Biochemist: The target is Cys-tRNA(Pro)/Cys-tRNA(Cys) deacylase from Acetobacteraceae: MSRHTAATHFLESQGINFTTISYDYTPQKGHVGEQAAQAIGADARCVFKTLVVKLDGDKSAFAVIPVEKRVNFKILASVLGAKKAKMMQADEAHNRTGYLSGGTTPFGSRQAMAVVIDQSAFNHDKIWINAGAQGFLACLNPHDIQKITQALSAKIAA

The starting binder is an antibody Fv: VH: EVQLVESGAEVKKPGASVKVSCKASGYISESDTLHWVRQAPGQRLEWMGWIIPDVPLQKYSQKFQDRVTITRDTSASTAYMELSSLRSEDTAIYYCAREPYGRSSEEEYYRSMNLDYWGQGTLVTVSS VL: QSALTQPASVSGSPGQSITISCTGTSSDVGDLEFVSWFQQHPGKAPKLMLYDVSKRPSGVSSRFSGSKSGNTASLTISGLQAEDEADYYCSSYAEEVGGVFGGGTKLTVL

A model of the two together, with the target as the first chain:
Amino acid sequence: MSRHTAATHFLESQGINFTTISYDYTPQKGHVGEQAAQAIGADARCVFKTLVVKLDGDKSAFAVIPVEKRVNFKILASVLGAKKAKMMQADEAHNRTGYLSGGTTPFGSRQAMAVVIDQSAFNHDKIWINAGAQGFLACLNPHDIQKITQALSAKIAA
Amino acid sequence: EVQLVESGAEVKKPGASVKVSCKASGYISESDTLHWVRQAPGQRLEWMGWIIPDVPLQKYSQKFQDRVTITRDTSASTAYMELSSLRSEDTAIYYCAREPYGRSSEEEYYRSMNLDYWGQGTLVTVSS
Amino acid sequence: QSALTQPASVSGSPGQSITISCTGTSSDVGDLEFVSWFQQHPGKAPKLMLYDVSKRPSGVSSRFSGSKSGNTASLTISGLQAEDEADYYCSSYAEEVGGVFGGGTKLTVL
């Protein structure tokens, strides 16, 4: 039986081809995204994390970048036409998205948000991204991600 | 150590275009922003737009967006500002200036007019 | 019309302190959270004197200081010297309009 989350529900409702995998989530070790890549035996460059970013004017966005990279907040803000960008605190991110840290995904979020995906995603036929729960990933075509989220693409990972 | 060197002065007729270059040398971060600012004789400084060359990504002042194009040649470490359909009121000194990437922290950024290095300015004169 | 308002001129005597104000007129620009100040001598490019309200670039004298209260930023020059005679511009970045400069203030040293 497939595991169900708000994210998998959203992907199914959009008619998206995807597969899923579960792994043993151990947050006390740190480097949670790289941990995911090791646990599923995937190249870390193909595994992406979703971060929630606060912008000016009480706006927010999802930044989707490789698990081993960090957000270039200057480029992210600039692409979104904002003058400020910063990492959203975990409790606020949960309140806005409905997802816990380590389970954040742009799919099926409680509040609709702009999405920016790092352009390296398009170097791959498929990427791994969180599927709306800790230790739960989806594998899908990044062009499908862009279509269903209307994501912007830019070099936002450093 | 950082230097911004602009192209030489130009004399143009109304209706023509001008393309000013700005060559950067010294330590430049891949995410530095180059701004274009002009100043007509006896007037205030006026922001025209910026480019992040390595992306590239641009933003233009609404006043100039129909006539200005900002580009780059990354192999030459050079940015360009082209202003078309010139009028006599476009007579001004045109500056390029750098906004450094400069981290406030690893988890935040804000854009500001922290223009720490300026080109020497390029005088563009528009007359018949 | 400029969203940043400066006095057209200020004057002072050598050794005195003077202050140049910069007032924002819209909510974008009015908070002045990241205001910069530029000094410009005749025929020269502007020089950054302060950024982020009160931070000095390397090589700028500690005689130049900055502050902000509400929608007004201030540049203060203490121990005024003849070479401080110049035009001074405040500047901020606004989400909708981009970079904004004040109208400039001519400082005269008497």

Where do they meet?

Structural biologist: The site spans a target helix carrying F73, K74, I75, A77, S78 and V79, then K83 in a loop and a strand from K84 to M87. Binder residues take H: or L: for heavy or light chain, target residues take no prefix, and numbering is sequential along each chain. Every structure and outcome here is a computed prediction, with no laboratory measurement behind it.

Biochemist: What does the swap H:T33G do?

Structural biologist: H:T33, in CDR-H1, hydrogen-bonds to K74. The candidate badly underperforms the starting sequence in silico. It cannot be placed reliably on the target, perhaps because glycine removes the hydroxyl and loosens the backbone.

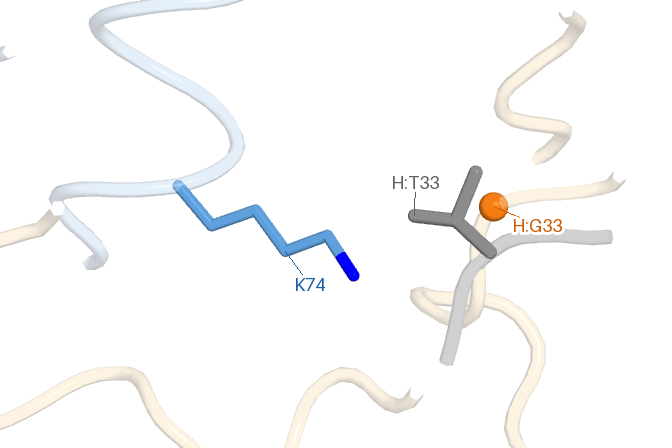
H:T33G beside K74, with the old side chain gray, the new residue orange and target residues blue. In every panel, a dashed line is a polar contact in that particular model; the discussion ignores those that don't recur across predictions.

Biochemist: And H:I52Q?

Structural biologist: H:I52, in CDR-H2, only grazes K74 and S78. In silico, the swap underperforms by a wide margin, leaving the pose uncertain. Such light contacts don't explain that, though isoleucine may support the loop's shape.

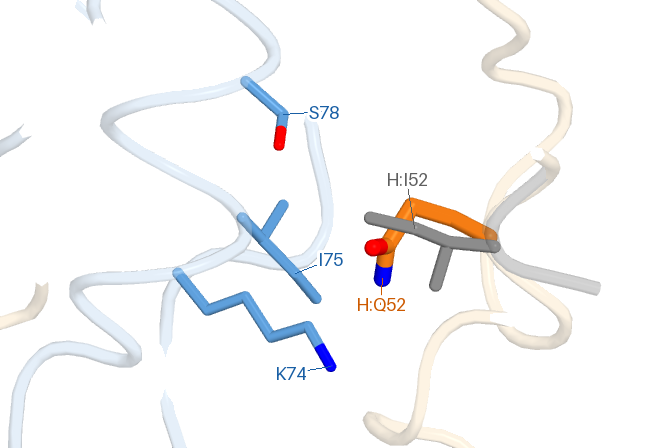
H:I52Q with target residues K74, I75 and S78.

Biochemist: What about H:Y109T/H:R111N, in CDR-H3?

Structural biologist: H:Y109 lies against F73, K74 and A77 and pairs its backbone with A85. H:R111 hydrogen-bonds to S78, meets K83 through packing and a backbone bond, and sits near the like-charged K74. Together the swaps underperform severely in silico, with no dependable pose. Shorter side chains probably lose packing, but the blame can't be assigned to either alone.

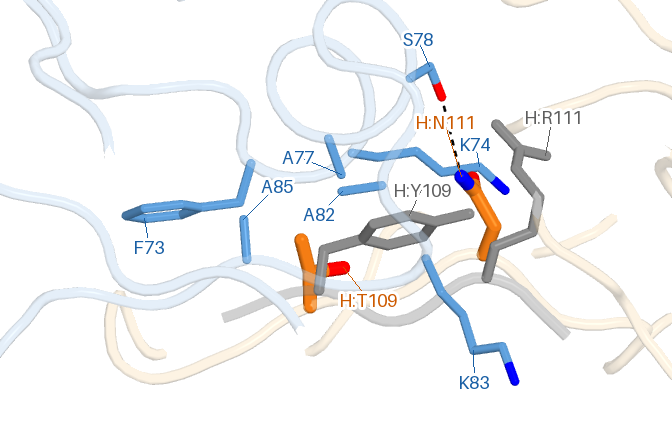
H:Y109T/H:R111N among F73, K74, A77, S78, K83 and A85.

Biochemist: How does H:D32G fare?

Structural biologist: H:D32, in CDR-H1, just brushes K74. This candidate is about level in silico, so the starting design remains the parent sequence. Glycine brushes K74 too, suggesting the carboxylate adds little.

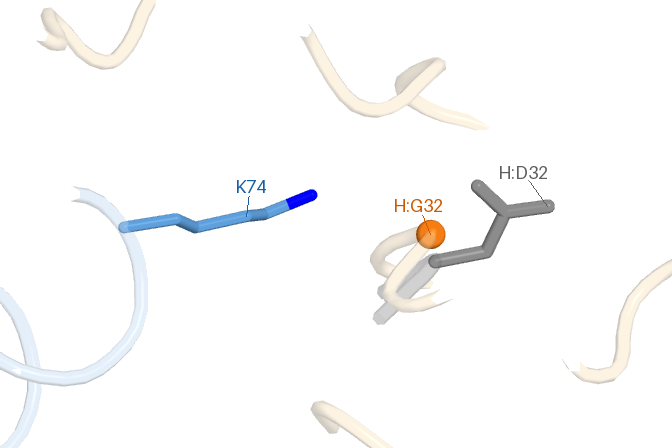
H:D32G near K74.

Biochemist: And H:L57E/H:E99L?

Structural biologist: H:L57, in CDR-H2, rests on S78 and V79, while H:E99, in CDR-H3, hardly reaches K74. The pair greatly underperforms in silico, and its placement is unreliable. Putting charge against valine could hurt, as could removing an acid near lysine; this candidate doesn't separate them.

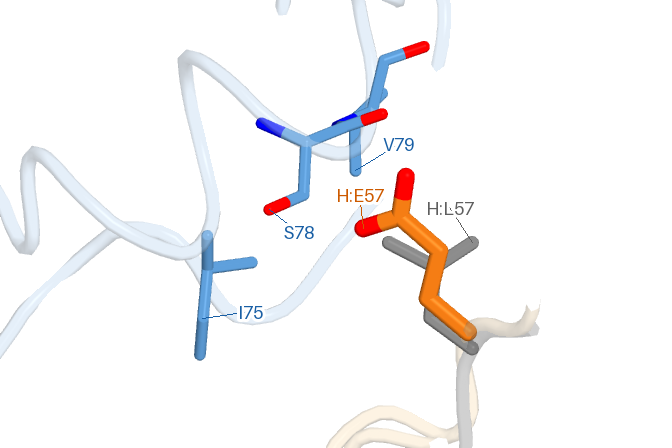
H:L57E laid onto the earlier design's pose, beside I75, S78 and V79.

Biochemist: What happens with H:E107N?

Structural biologist: H:E107, in CDR-H3, leans on M87, and their backbones share a hydrogen bond. The candidate outperforms in silico and becomes the parent sequence. Asparagine keeps both interactions, so the contacts don't explain the gain, though negative charge seems unnecessary here.

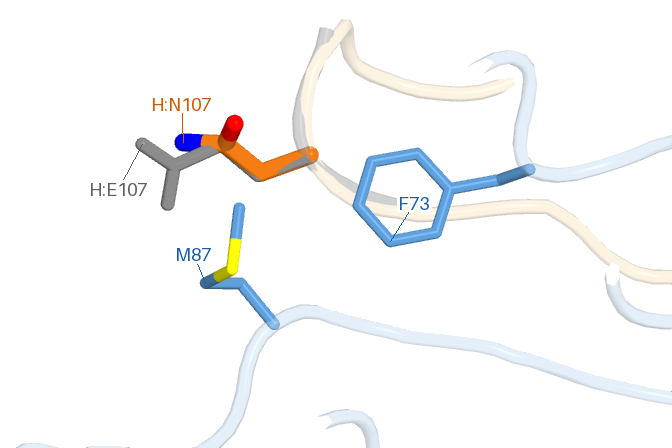
H:E107N with F73 and M87.

Biochemist: And H:Y101G, in the same loop?

Structural biologist: H:Y101 presses against K74. In silico this swap outperforms the parent sequence, and it is carried forward. Glycine scarcely touches K74, but that lysine gains a salt bridge with H:E99 and a hydrogen bond with the H:P100 backbone. H:E30 also forms a salt bridge with K155. Removing the ring may let the loop settle its polar groups around the lysine's charge.

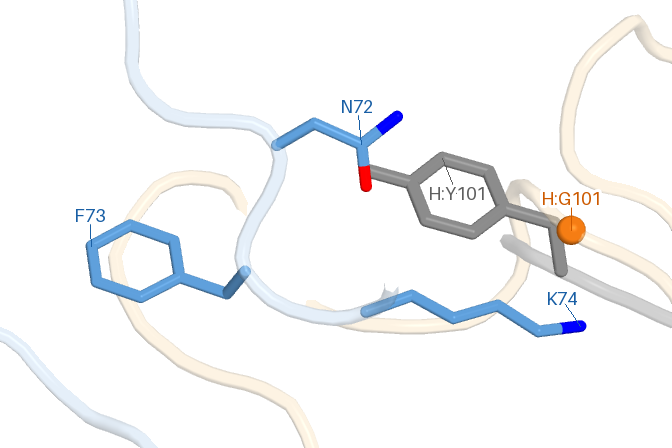
H:Y101G beside N72, F73 and K74.

Biochemist: What does H:Y109F do?

Structural biologist: H:Y109 still contacts F73, K74 and A77, with its backbone bonded to A85. The result is roughly a tie in silico, and tyrosine stays. Phenylalanine preserves those contacts, and H:Y110 gains packing against K84. The hydroxyl appears dispensable.

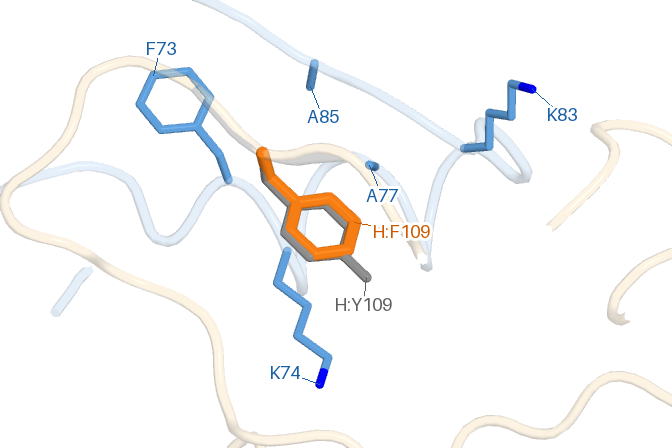
H:Y109F among F73, K74, A77, K83 and A85.

Biochemist: How about H:E99W?

Structural biologist: H:E99 now holds K74 by a salt bridge and a backbone hydrogen bond. Tryptophan underperforms heavily in silico, and no trustworthy pose emerges. It probably both crowds the lysine and deprives it of a countercharge. The earlier candidate containing H:E99L also lost this acid.

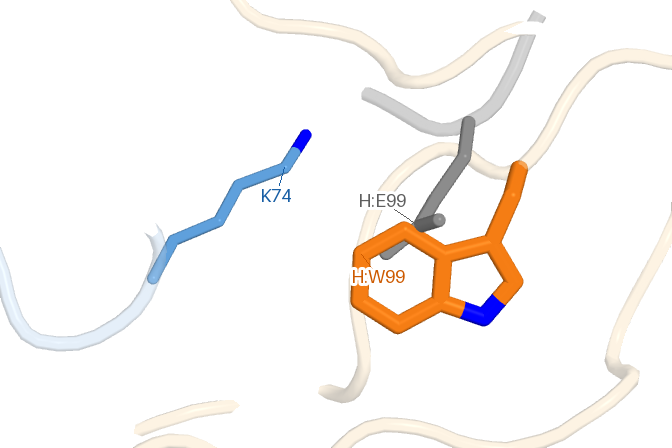
H:E99W next to K74.

Biochemist: And H:R111F?

Structural biologist: H:R111 still bonds to S78 and engages K83, close to the positive K74. The candidate underperforms in silico. Phenylalanine keeps the backbone bond to K83 and lies against K74, S78 and K83, but the S78 hydrogen bond disappears. H:Y109 also loses A77, while H:Y110 gains K84. Arginine's long polar reach may matter more than relieving charge repulsion.

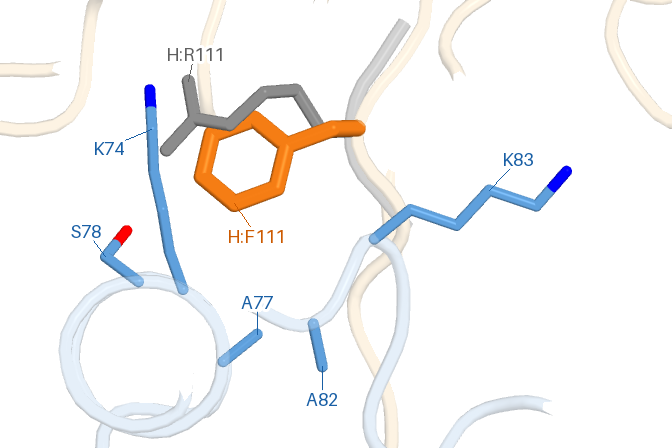
H:R111F with K74, A77, S78 and K83.

Biochemist: What about H:L57F?

Structural biologist: H:L57 covers S78 and V79 on the helix. In silico, phenylalanine underperforms by a large margin. It retains only V79, which suggests that leucine's shape matters beyond simply being hydrophobic.

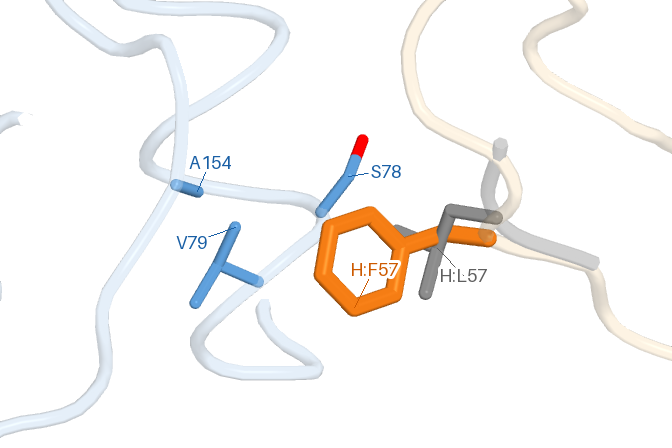
H:L57F near S78, V79 and A154.

Biochemist: And H:E108L?

Structural biologist: H:E108, in CDR-H3, lies along K86 on the strand. This candidate strongly underperforms in silico. Leucine still touches K86, so the contacts offer no clear explanation. Losing longer-range attraction to a lysine-rich surface is one possibility.

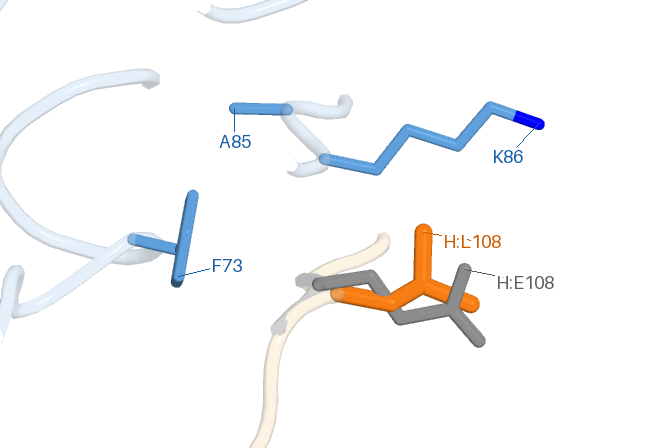
H:E108L with F73, A85 and K86.

Biochemist: What does L:D31Y do?

Structural biologist: L:D31, in CDR-L1, makes a salt bridge with K84 in the parent sequence. The swap performs about equally in silico and isn't kept. Tyrosine finds no stable target contact, while H:Y110 gains packing against K84, which may compensate.

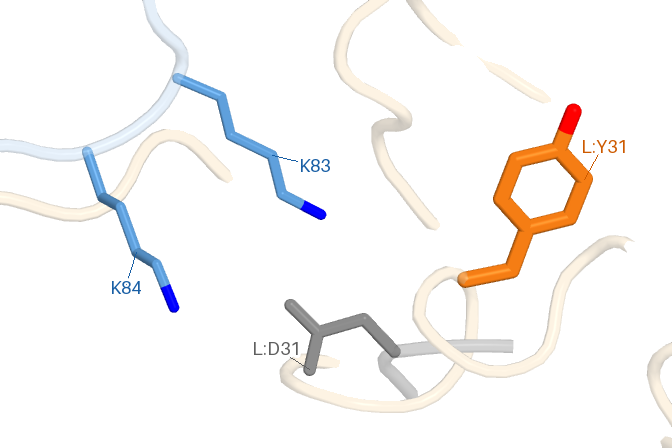
L:D31Y near K83 and K84.

Biochemist: And H:Y110E/L:E95A?

Structural biologist: H:Y110, in CDR-H3, only skims K83 and K84 in the parent sequence. L:E95, in CDR-L3, sits against D56, acid beside acid. The pair outperforms in silico, and both swaps are kept. H:E110 contacts both lysines and forms a salt bridge with K83, which L:A95 also touches. Meanwhile, H:R111 loses its packing against K83, and L:E33 its salt bridge with K84. Better charge matching is the likely reason, although neither swap is tested alone.

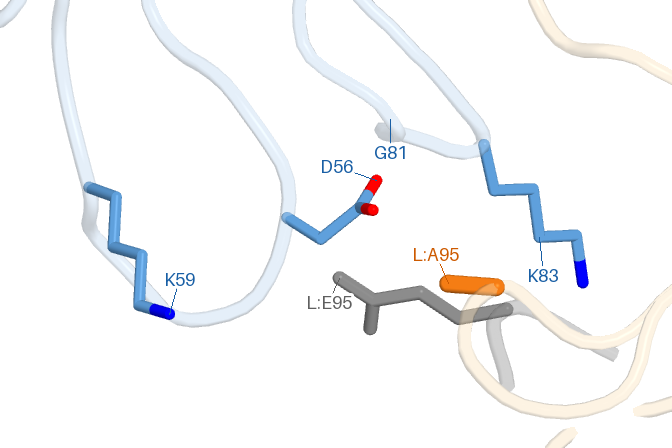
L:E95A with D56, K59, G81 and K83.

Biochemist: Which design is best overall?

Structural biologist: The one carrying H:Y101G/H:E107N/H:Y110E/L:E95A. It far outperforms the start in silico, with a confidently predicted interface. Its sequence is: VH: EVQLVESGAEVKKPGASVKVSCKASGYISESDTLHWVRQAPGQRLEWMGWIIPDVPLQKYSQKFQDRVTITRDTSASTAYMELSSLRSEDTAIYYCAREPGGRSSENEYERSMNLDYWGQGTLVTVSS VL: QSALTQPASVSGSPGQSITISCTGTSSDVGDLEFVSWFQQHPGKAPKLMLYDVSKRPSGVSSRFSGSKSGNTASLTISGLQAEDEADYYCSSYAAEVGGVFGGGTKLTVL

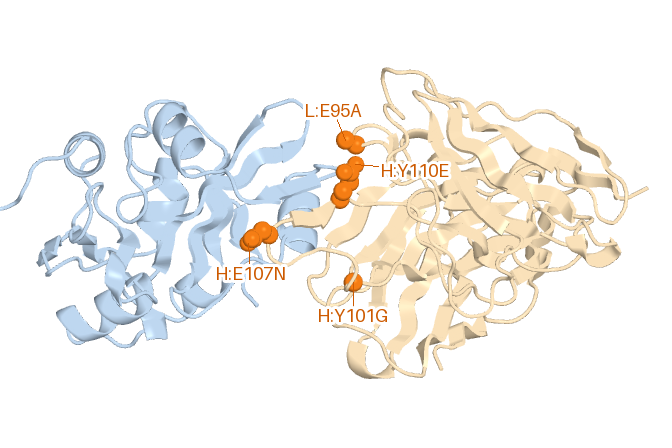
The whole final complex, with the target pale blue, the binder pale orange and side chains that differ from the start as orange spheres.

Biochemist: So what does this target want from a binder?

Structural biologist: The predictions favor polar partners around K74: threonine at H:33, glutamate at H:99, and the backbones of H:S31 and H:P100, with glycine at H:101 apparently making room. Against the helix, they favor leucine at H:57, an aromatic ring at H:109 and arginine at H:111 to reach S78.

Along K83 to M87, the modelled interface rests on backbone hydrogen bonds from H:107, H:109 and H:111. Asparagine is preferred over glutamate at H:107, glutamate suits H:108, and glutamate at H:110 does well together with alanine at L:95.

The predictions argue against glycine at H:33, glutamine at H:52, bulky rings at H:57, H:99 or H:111, and leucine at H:108. An acid beside D56 is probably also best avoided.